Scientist: The starting design is a nanobody against a type II toxin-antitoxin system RelE family toxin from Ferroplasma acidiphilum.

The target sequence is: MTFEIVLTNEAENFIKKCDKDIRNRILKSIRRLEDDPEIEKPLTSILTGLWSLRIVDYRAIYQIKNNKLTVVVIKIGHRKNVY

The starting nanobody is: QVQLVESGGGLVQAGGSLRLSCAVSGRTSSIRTMGWFRQAPGKEREFVATINWSGGTTLYADSVKGRFTISRDTAKNMVFLQMNSLKIEDTALYYCAVARSNFLPAFAEGEGIDYWGQGTQVTVSS

Predicted starting complex, target first:
Amino acid sequence: MTFEIVLTNEAENFIKKCDKDIRNRILKSIRRLEDDPEIEKPLTSILTGLWSLRIVDYRAIYQIKNNKLTVVVIKIGHRKNVY
Amino acid sequence: QVQLVESGGGLVQAGGSLRLSCAVSGRTSSIRTMGWFRQAPGKEREFVATINWSGGTTLYADSVKGRFTISRDTAKNMVFLQMNSLKIEDTALYYCAVARSNFLPAFAEGEGIDYWGQGTQVTVSS
Repeated sequence: MTFEIVLTNEAENFIKKCDKDIRNRILKSIRRLEDDPEIEKPLTSILTGLWSLRIVDYRAIYQIKNNKLTVVVIKIGHRKNVY
Repeated sequence: QVQLVESGGGLVQAGGSLRLSCAVSGRTSSIRTMGWFRQAPGKEREFVATINWSGGTTLYADSVKGRFTISRDTAKNMVFLQMNSLKIEDTALYYCAVARSNFLPAFAEGEGIDYWGQGTQVTVSS
């Protein structure tokens, strides 16, 4: 029901470099995955198994581990160059 | 619906130690994260430490790492902050806070805090 959210070092470092307003928006959006990790559609093709959370001009790439009730946020970046 | 009561604040000399307590009562079954913030006069409220209720995972502000330890007592619905090697800049009103989310990085930014305590004053003198 409720998923634990884990950030990779890469995702954490991106968030630390954001200014406060952007950081708060990213963290608020990521927190929604705790209760609804399938709020977005999954990615396809070579990226099968990954998901992309839309956060204004940013994207968070994440993986859902249902058997562990865990969401791993792998990478965060600007939508133009996150993939 | 949830009440937070802080205690343990006071006046202490620099280099000293103090232990803060926060008792959580009311409808606590949905609380997943507890922690501490502080606010010095004329400054914004800042994060100190947080703990995940079920797993006990912790996160600390860089300014208190190695000096402060957060812990919890799940049987008594209490969270504690052991403050060692206190500095004058640790002087502040310390607030207990709780959240229904278990996402610690958001808690640390003050995002998604559901309930706040009234605070307990810590004053560190030279």

How does it sit on the toxin?

Colleague: Mainly through its CDR3 loop. Numbering each chain sequentially, the nanobody's Phe103 lies between target Ile5 and Leu7, on a strand, and Leu27, Ile30 and Arg31, on a helix. Its Ser101 and the backbone of its Asn102 hydrogen-bond to target Glu34. Its Glu109, Glu111 and framework Glu44 form salt bridges with target Arg23, Arg31 and Lys20, respectively. All structures and outcomes here are computed, with no measurements behind them.

Scientist: Take that as the working design. What happens with Phe103Met, which replaces the nanobody's ring between the strand and the helix?

Colleague: The mutant ranks far worse and has no reliable placement on the target. Methionine is hydrophobic too, but a flexible chain may fill that space less well than a flat ring.

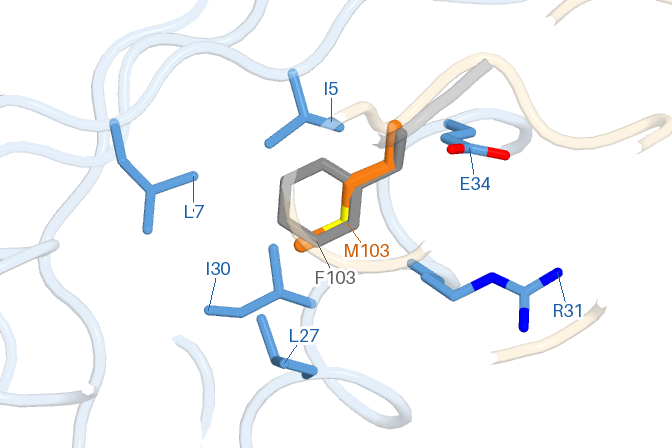
Phe103Met beside target Ile5, Leu7, Leu27, Ile30 and Arg31, with the old side chain gray, the new one orange and target residues blue. Only one of the repeated predictions is pictured each time, with dashes for its possible hydrogen bonds; the discussion ignores those that don't recur across predictions.

Scientist: And Phe103Trp, which offers the same target residues a larger ring system?

Colleague: It is strongly disfavored by the calculation, and the binding mode is uncertain. The indole may be too bulky for the space.

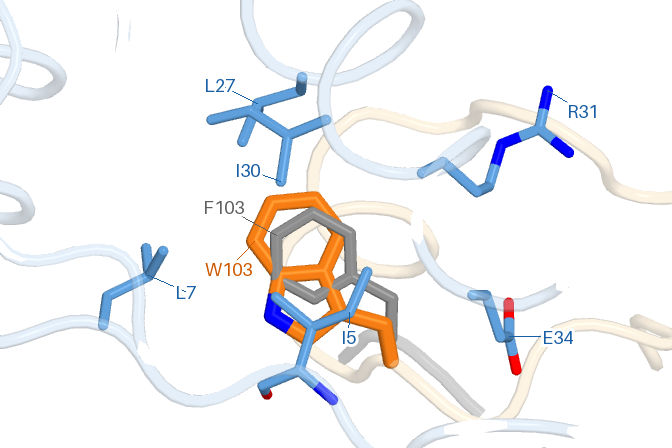
Phe103Trp laid onto the earlier pose, near target Ile5, Leu7, Leu27 and Ile30.

Scientist: What about Arg100Glu with Gly112Asn? In CDR3, Arg100 has no lasting target contact, and Gly112 just grazes target Arg31.

Colleague: The pair is predicted to impair binding severely, and no clear complex emerges. Reversing a charge or losing glycine's flexibility could disturb the loop, but the two effects can't be separated.

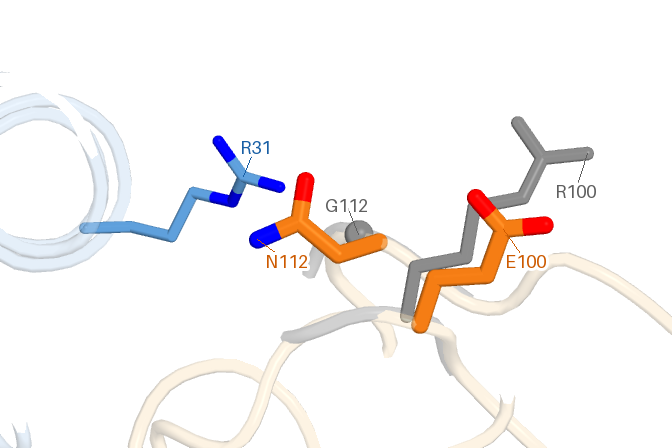
Gly112Asn and Arg100Glu, with target Arg31.

Scientist: Suppose Arg100Ser, at that non-contacting position, comes with Phe103Tyr, at the ring against the target's hydrophobic patch.

Colleague: That ranks far worse, with no dependable pose. Tyrosine's hydroxyl might be costly to bury, though the serine could also contribute.

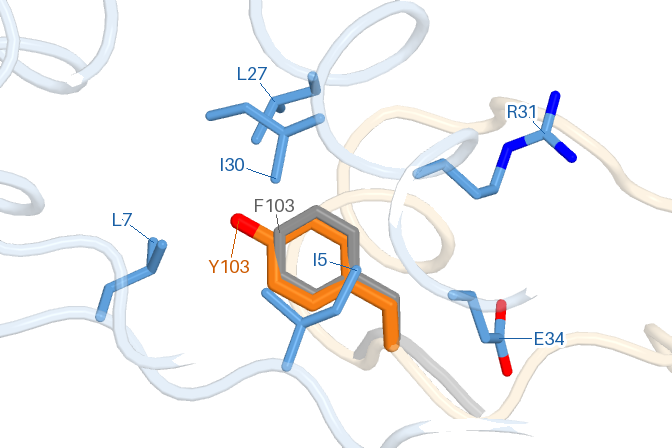
Phe103Tyr laid onto the earlier pose, near target Ile5, Leu7, Leu27 and Ile30.

Scientist: The nanobody's Ser101 rests against target Arg31 and hydrogen-bonds to Glu34. How does Ser101Tyr fare?

Colleague: It is predicted to bind more weakly. Its contacts are uncertain, but tyrosine probably holds its hydroxyl too far out to replace serine's.

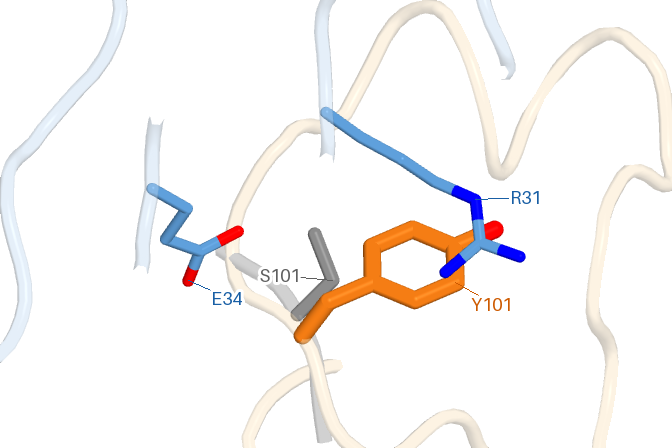
Ser101Tyr beside target Arg31 and Glu34.

Scientist: What of Asn102Trp with Gly112Asn? The old asparagine's backbone bonds to target Glu34, while the glycine brushes target Arg31.

Colleague: The modelled interface deteriorates sharply, leaving no trustworthy arrangement. Either larger side chain might crowd the loop, so neither can take the blame alone.

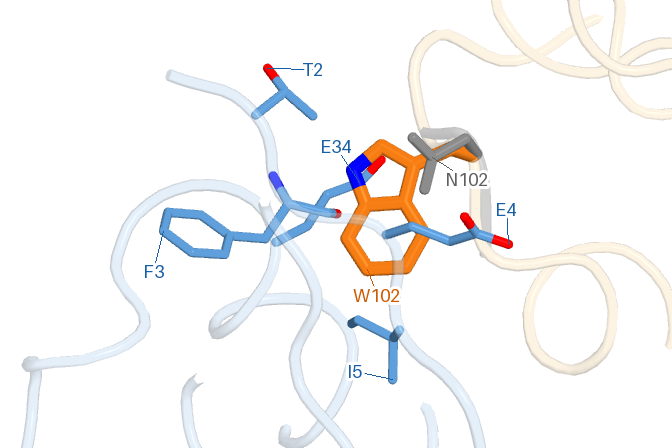
Asn102Trp laid onto the earlier pose, near target Thr2, Phe3, Glu4, Ile5 and Glu34.

Scientist: The nanobody's Phe103 touches target Arg31 as well as the hydrophobic residues. What does Phe103Glu do?

Colleague: The calculation heavily disfavors it and cannot place the nanobody with confidence. Any attraction to the arginine is probably outweighed by putting a charge among leucines and isoleucines.

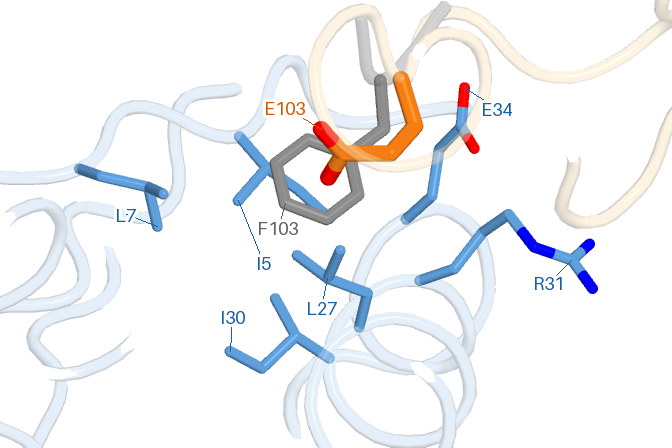
Phe103Glu laid onto the earlier pose, near target Ile5, Leu7, Leu27, Ile30 and Arg31.

Scientist: Further along CDR3, Glu109 lies against target Arg23 and Leu27, forming a salt bridge with the arginine. And Glu109Phe?

Colleague: The modelled interface improves, and this becomes the working design. The salt bridge goes, but the ring still touches target Arg23 and Leu27 and also reaches Ile15 and Lys16. This helical surface seems to reward nonpolar coverage, to which the carbon stems of lysine and arginine lend themselves. Elsewhere, nanobody Arg32 gains a hydrogen bond to target Thr2, and nanobody Asn102 and Ala106 settle against target Glu34 and Leu27, respectively.

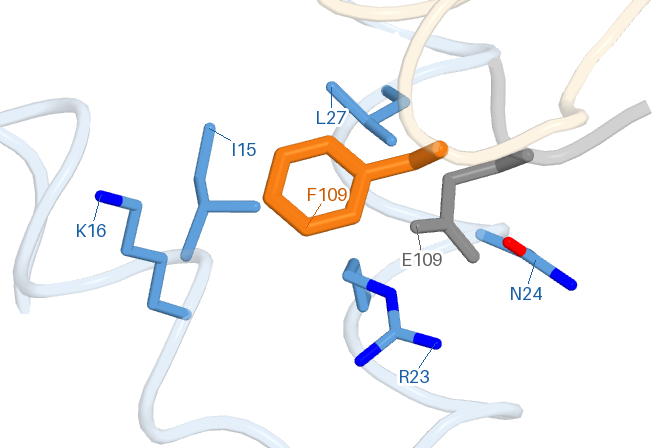
Glu109Phe among target Ile15, Lys16, Arg23, Asn24 and Leu27.

Scientist: How about Arg32Pro with Pro105Arg? Arg32, in CDR1, bonds to target Thr2 and pairs with Glu34; Pro105, in CDR3, touches target Leu7.

Colleague: The mutant ranks about the same, so the working design stays. The new proline has no stable target contact, and nanobody Asn102 loses its packing against target Glu34, but the new arginine forms a salt bridge with target Glu12. Gains and losses may cancel.

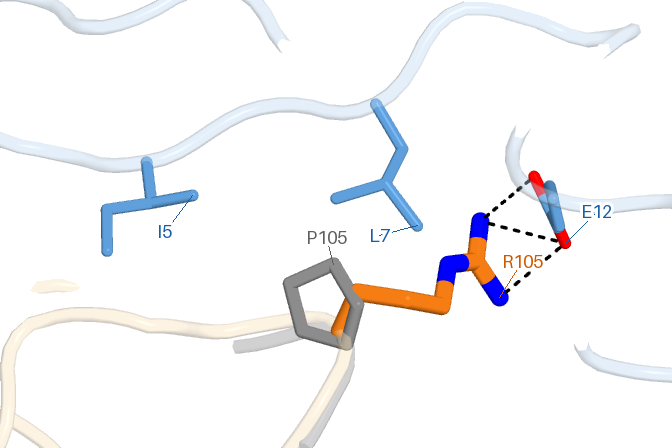
Pro105Arg near target Ile5, Leu7 and Glu12.

Scientist: In the working design, Asn102 both leans on target Glu34 and bonds to it through the backbone. What about Asn102Phe?

Colleague: Predicted binding is much weaker. The backbone bond survives, but the ring lies against target Thr2 instead of Glu34. Nanobody Arg32 loses its bond to that threonine, and nanobody Ala106 leaves target Leu27, suggesting that the bulk displaces neighbors.

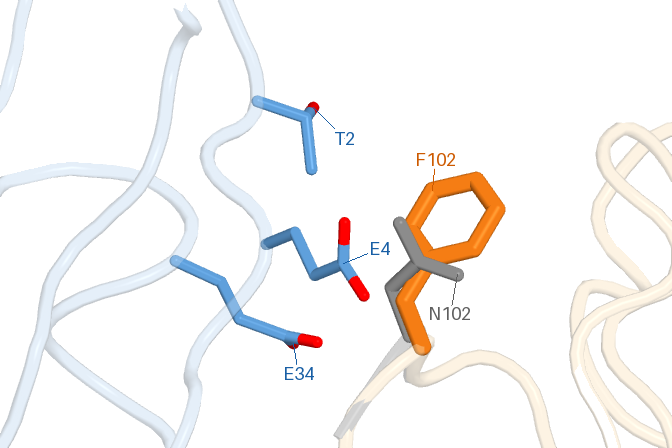
Asn102Phe near target Thr2, Glu4 and Glu34.

Scientist: With Phe109 in the nanobody, its Phe103 still occupies the same patch between strand and helix. How does Phe103Met do here?

Colleague: Again it ranks far worse, without a settled pose. The added ring apparently cannot make up for losing this one.

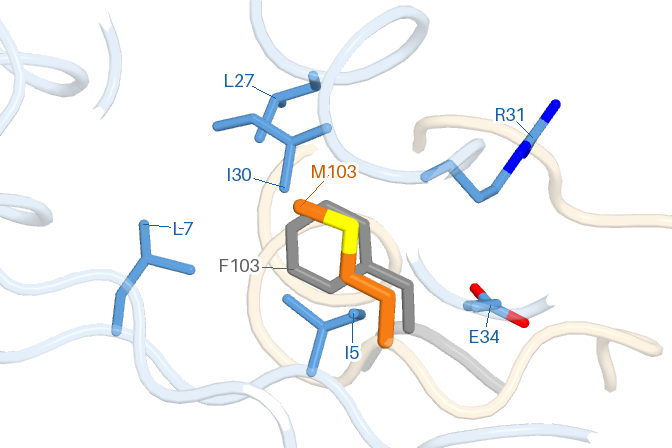
Phe103Met among target Ile5, Leu7, Leu27, Ile30 and Arg31.

Scientist: And Asn102Trp alone, replacing the asparagine against target Glu34?

Colleague: It is strongly disfavored by the calculation, and its contacts can't be read reliably. Together with the phenylalanine result, that suggests this position has little room for a large aromatic group.

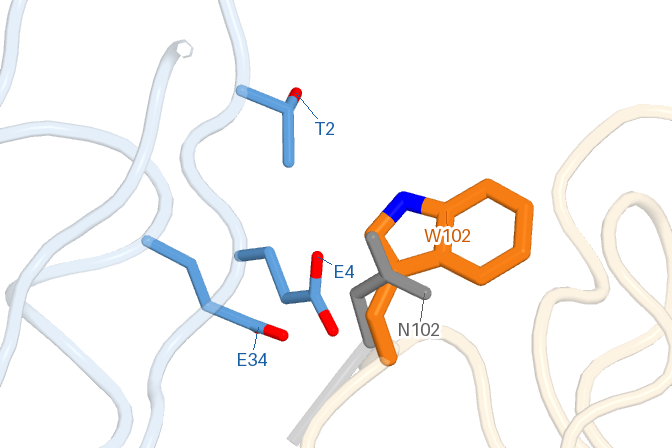
Asn102Trp near target Thr2, Glu4 and Glu34.

Scientist: What about Phe103Tyr alone, adding a hydroxyl to the ring on the target's hydrophobic patch?

Colleague: The modelled interface deteriorates greatly, and no convincing complex forms. This time the hydroxyl is the only difference; it presumably clashes or is buried without a partner.

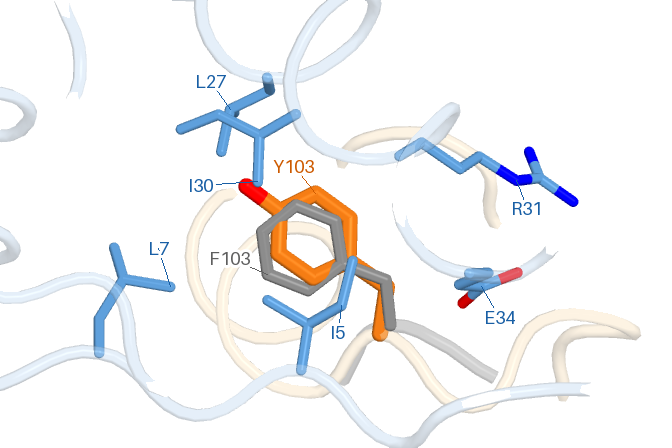
Phe103Tyr among target Ile5, Leu7, Leu27, Ile30 and Arg31.

Scientist: Ala106Gly takes the methyl off a CDR3 residue touching target Leu27. What follows?

Colleague: Predicted binding is essentially unchanged, and the mutation isn't kept. Glycine only skims that leucine. Nanobody Phe109 gains contact with target Glu12, while nanobody Phe103 loses target Leu7 and nanobody Arg32 loses its bond to target Thr2. The methyl seems to matter little overall.

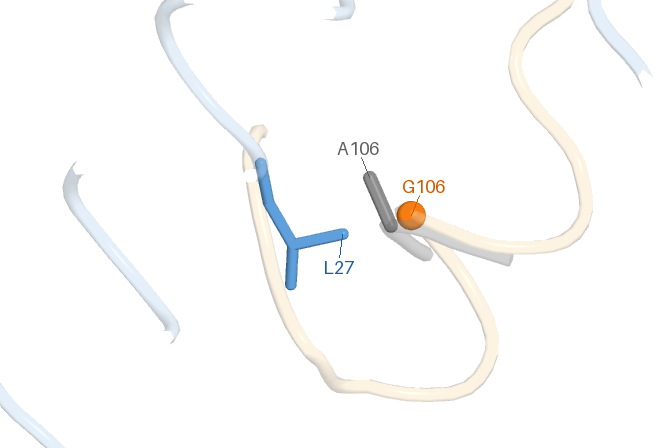
Ala106Gly beside target Leu27.

Scientist: Consider Ser101His with Phe103Leu, changing both the serine bonded to target Glu34 and the ring on the hydrophobic patch.

Colleague: That mutant ranks worse. Histidine still touches target Arg31 but drops the bond to Glu34, and leucine keeps the patch except for target Leu7. Nanobody Asn102 gains hydrogen bonds to target Glu34 and the backbone of target Phe3, apparently too little to compensate. Either mutation could be responsible.

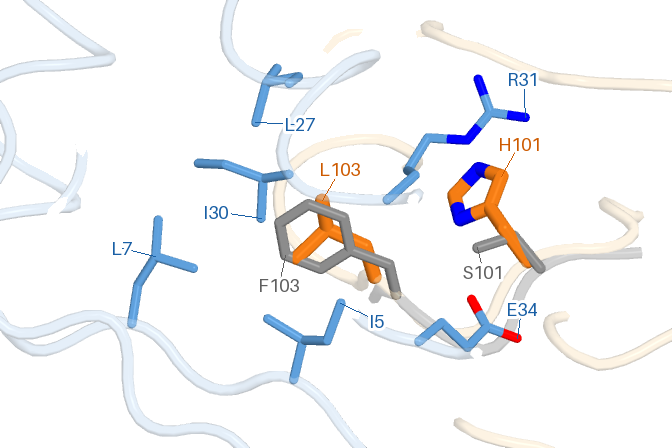
Phe103Leu and Ser101His with target Ile5, Leu7, Leu27, Ile30, Arg31 and Glu34.

Scientist: The nanobody's Glu111 lies along target Asn24, Leu27 and Lys28 and forms a salt bridge with Arg31. What does Glu111Asp do?

Colleague: It is predicted to impair binding greatly, and the pose becomes uncertain. Aspartate keeps the charge but is one methylene shorter, so reach probably matters for lying along the helix while pairing with the arginine.

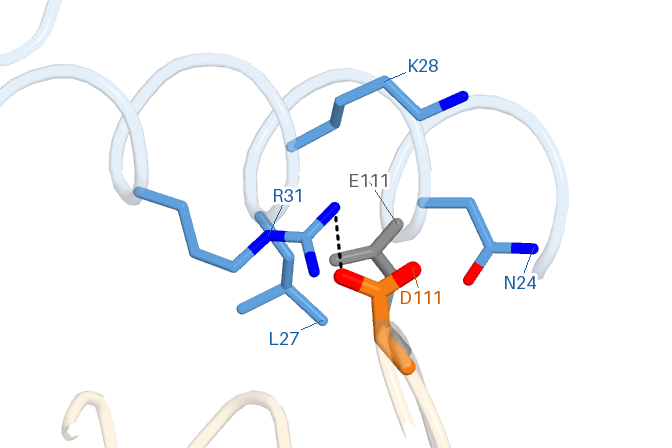
Glu111Asp beside target Asn24, Leu27, Lys28 and Arg31.

Scientist: Over in CDR2, Gly55 makes no consistent contact with the target. What about Gly55Arg?

Colleague: It is predicted to bind much more tightly and joins Glu109Phe in the working design. The arginine lies against target Glu4, forms a salt bridge with it, and hydrogen-bonds to the backbone of target Lys68 and Leu69. Nanobody Asn52 also bonds to that glutamate, though nanobody Asn102 loses its packing against target Glu34. The long, positive side chain likely adds a separate anchor on the target's strands.

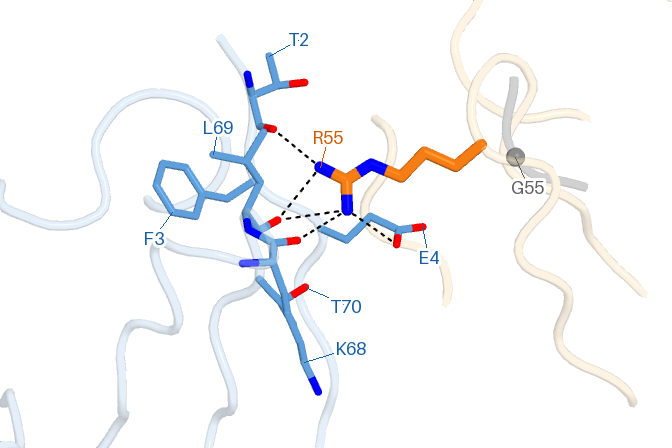
Gly55Arg near target Glu4, Lys68, Leu69 and Thr70.

Scientist: On this background, nanobody Ser101 still touches target Arg31 and bonds to Glu34. How does Ser101Tyr compare?

Colleague: It is disfavored by the calculation here too. Tyrosine keeps the arginine contact but loses serine's hydrogen bond, although the backbone of nanobody Phe103 now bonds to target Glu34. In CDR2, Asn52 loses its bond to target Glu4, and Arg55 loses both its salt bridge and its bond to target Lys68. The larger residue may shift the whole nanobody.

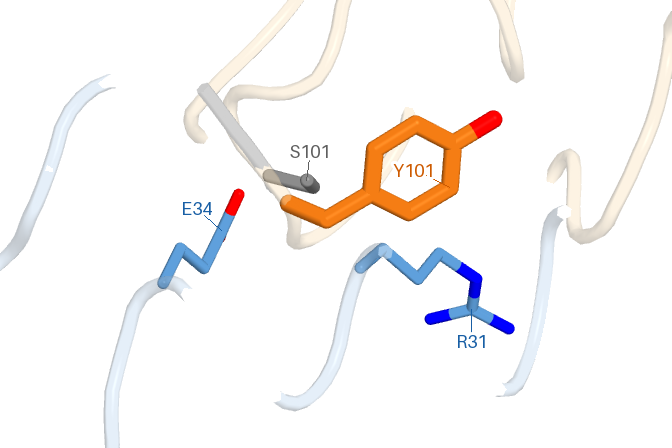
Ser101Tyr with target Arg31 and Glu34.

Scientist: And Thr33Ala with Pro105Thr? Thr33, in CDR1, has no persistent target contact, and the proline rests on target Leu7.

Colleague: The pair ranks better, and both enter the working design. The alanine makes no stable contact either, and the new threonine only brushes target Leu7 and Leu27. Nanobody Asn102 regains its packing against target Glu34, while nanobody Ala106 loses target Leu27. These contacts don't explain the gain, and neither mutation can be credited alone.

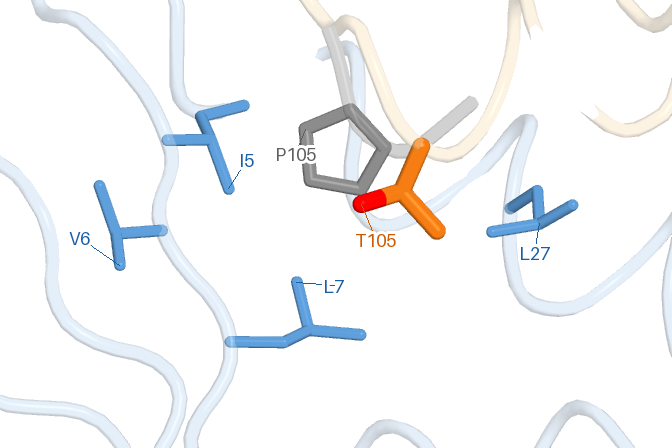
Pro105Thr near target Ile5, Val6, Leu7 and Leu27.

Scientist: Which design is best overall?

Colleague: The one carrying Thr33Ala, Gly55Arg, Pro105Thr and Glu109Phe. It ranks far better than the start, and its interface is predicted with confidence.

Its sequence is: QVQLVESGGGLVQAGGSLRLSCAVSGRTSSIRAMGWFRQAPGKEREFVATINWSRGTTLYADSVKGRFTISRDTAKNMVFLQMNSLKIEDTALYYCAVARSNFLTAFAFGEGIDYWGQGTQVTVSS

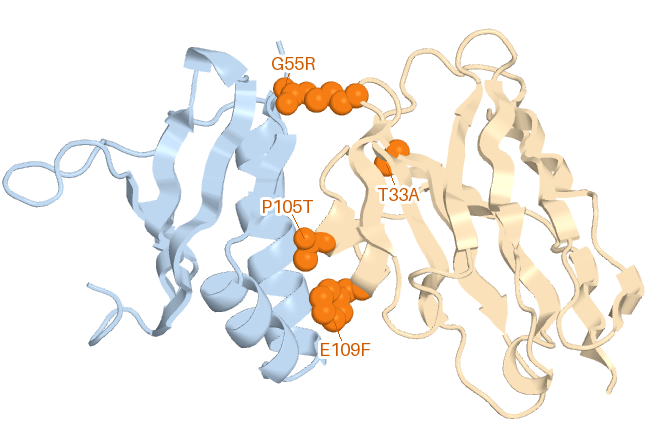
The final complex, with the target pale blue, the nanobody pale orange and side chains that differ from the start as orange spheres.

Scientist: So what does this target want from a binder?

Colleague: The predictions favor a hydrophobic center with well-placed polar contacts around it. The center is two nanobody phenylalanines: Phe103 against target Ile5, Leu7, Leu27, Ile30 and Arg31, and Phe109 against target Ile15, Lys16, Arg23 and Leu27.

Around it, they favor the nanobody's compact, polar Ser101 and Asn102 at target Glu34, and a full-length glutamate at 111 to reach target Arg31. They also favor an arginine at 55, engaging target Glu4 and the backbone of Lys68 and Leu69. In the final model that arginine bonds to target Thr70 too, nanobody Asn52 and Thr57 bond to target Glu4, and nanobody Arg32 pairs with target Glu34 and Asp35.

Nanobody positions 105 and 106 appear more tolerant. The changes to avoid, by these predictions, are large aromatic groups at 101 or 102, a shorter acid at 111, and replacing Phe103, even with something as similar as tyrosine.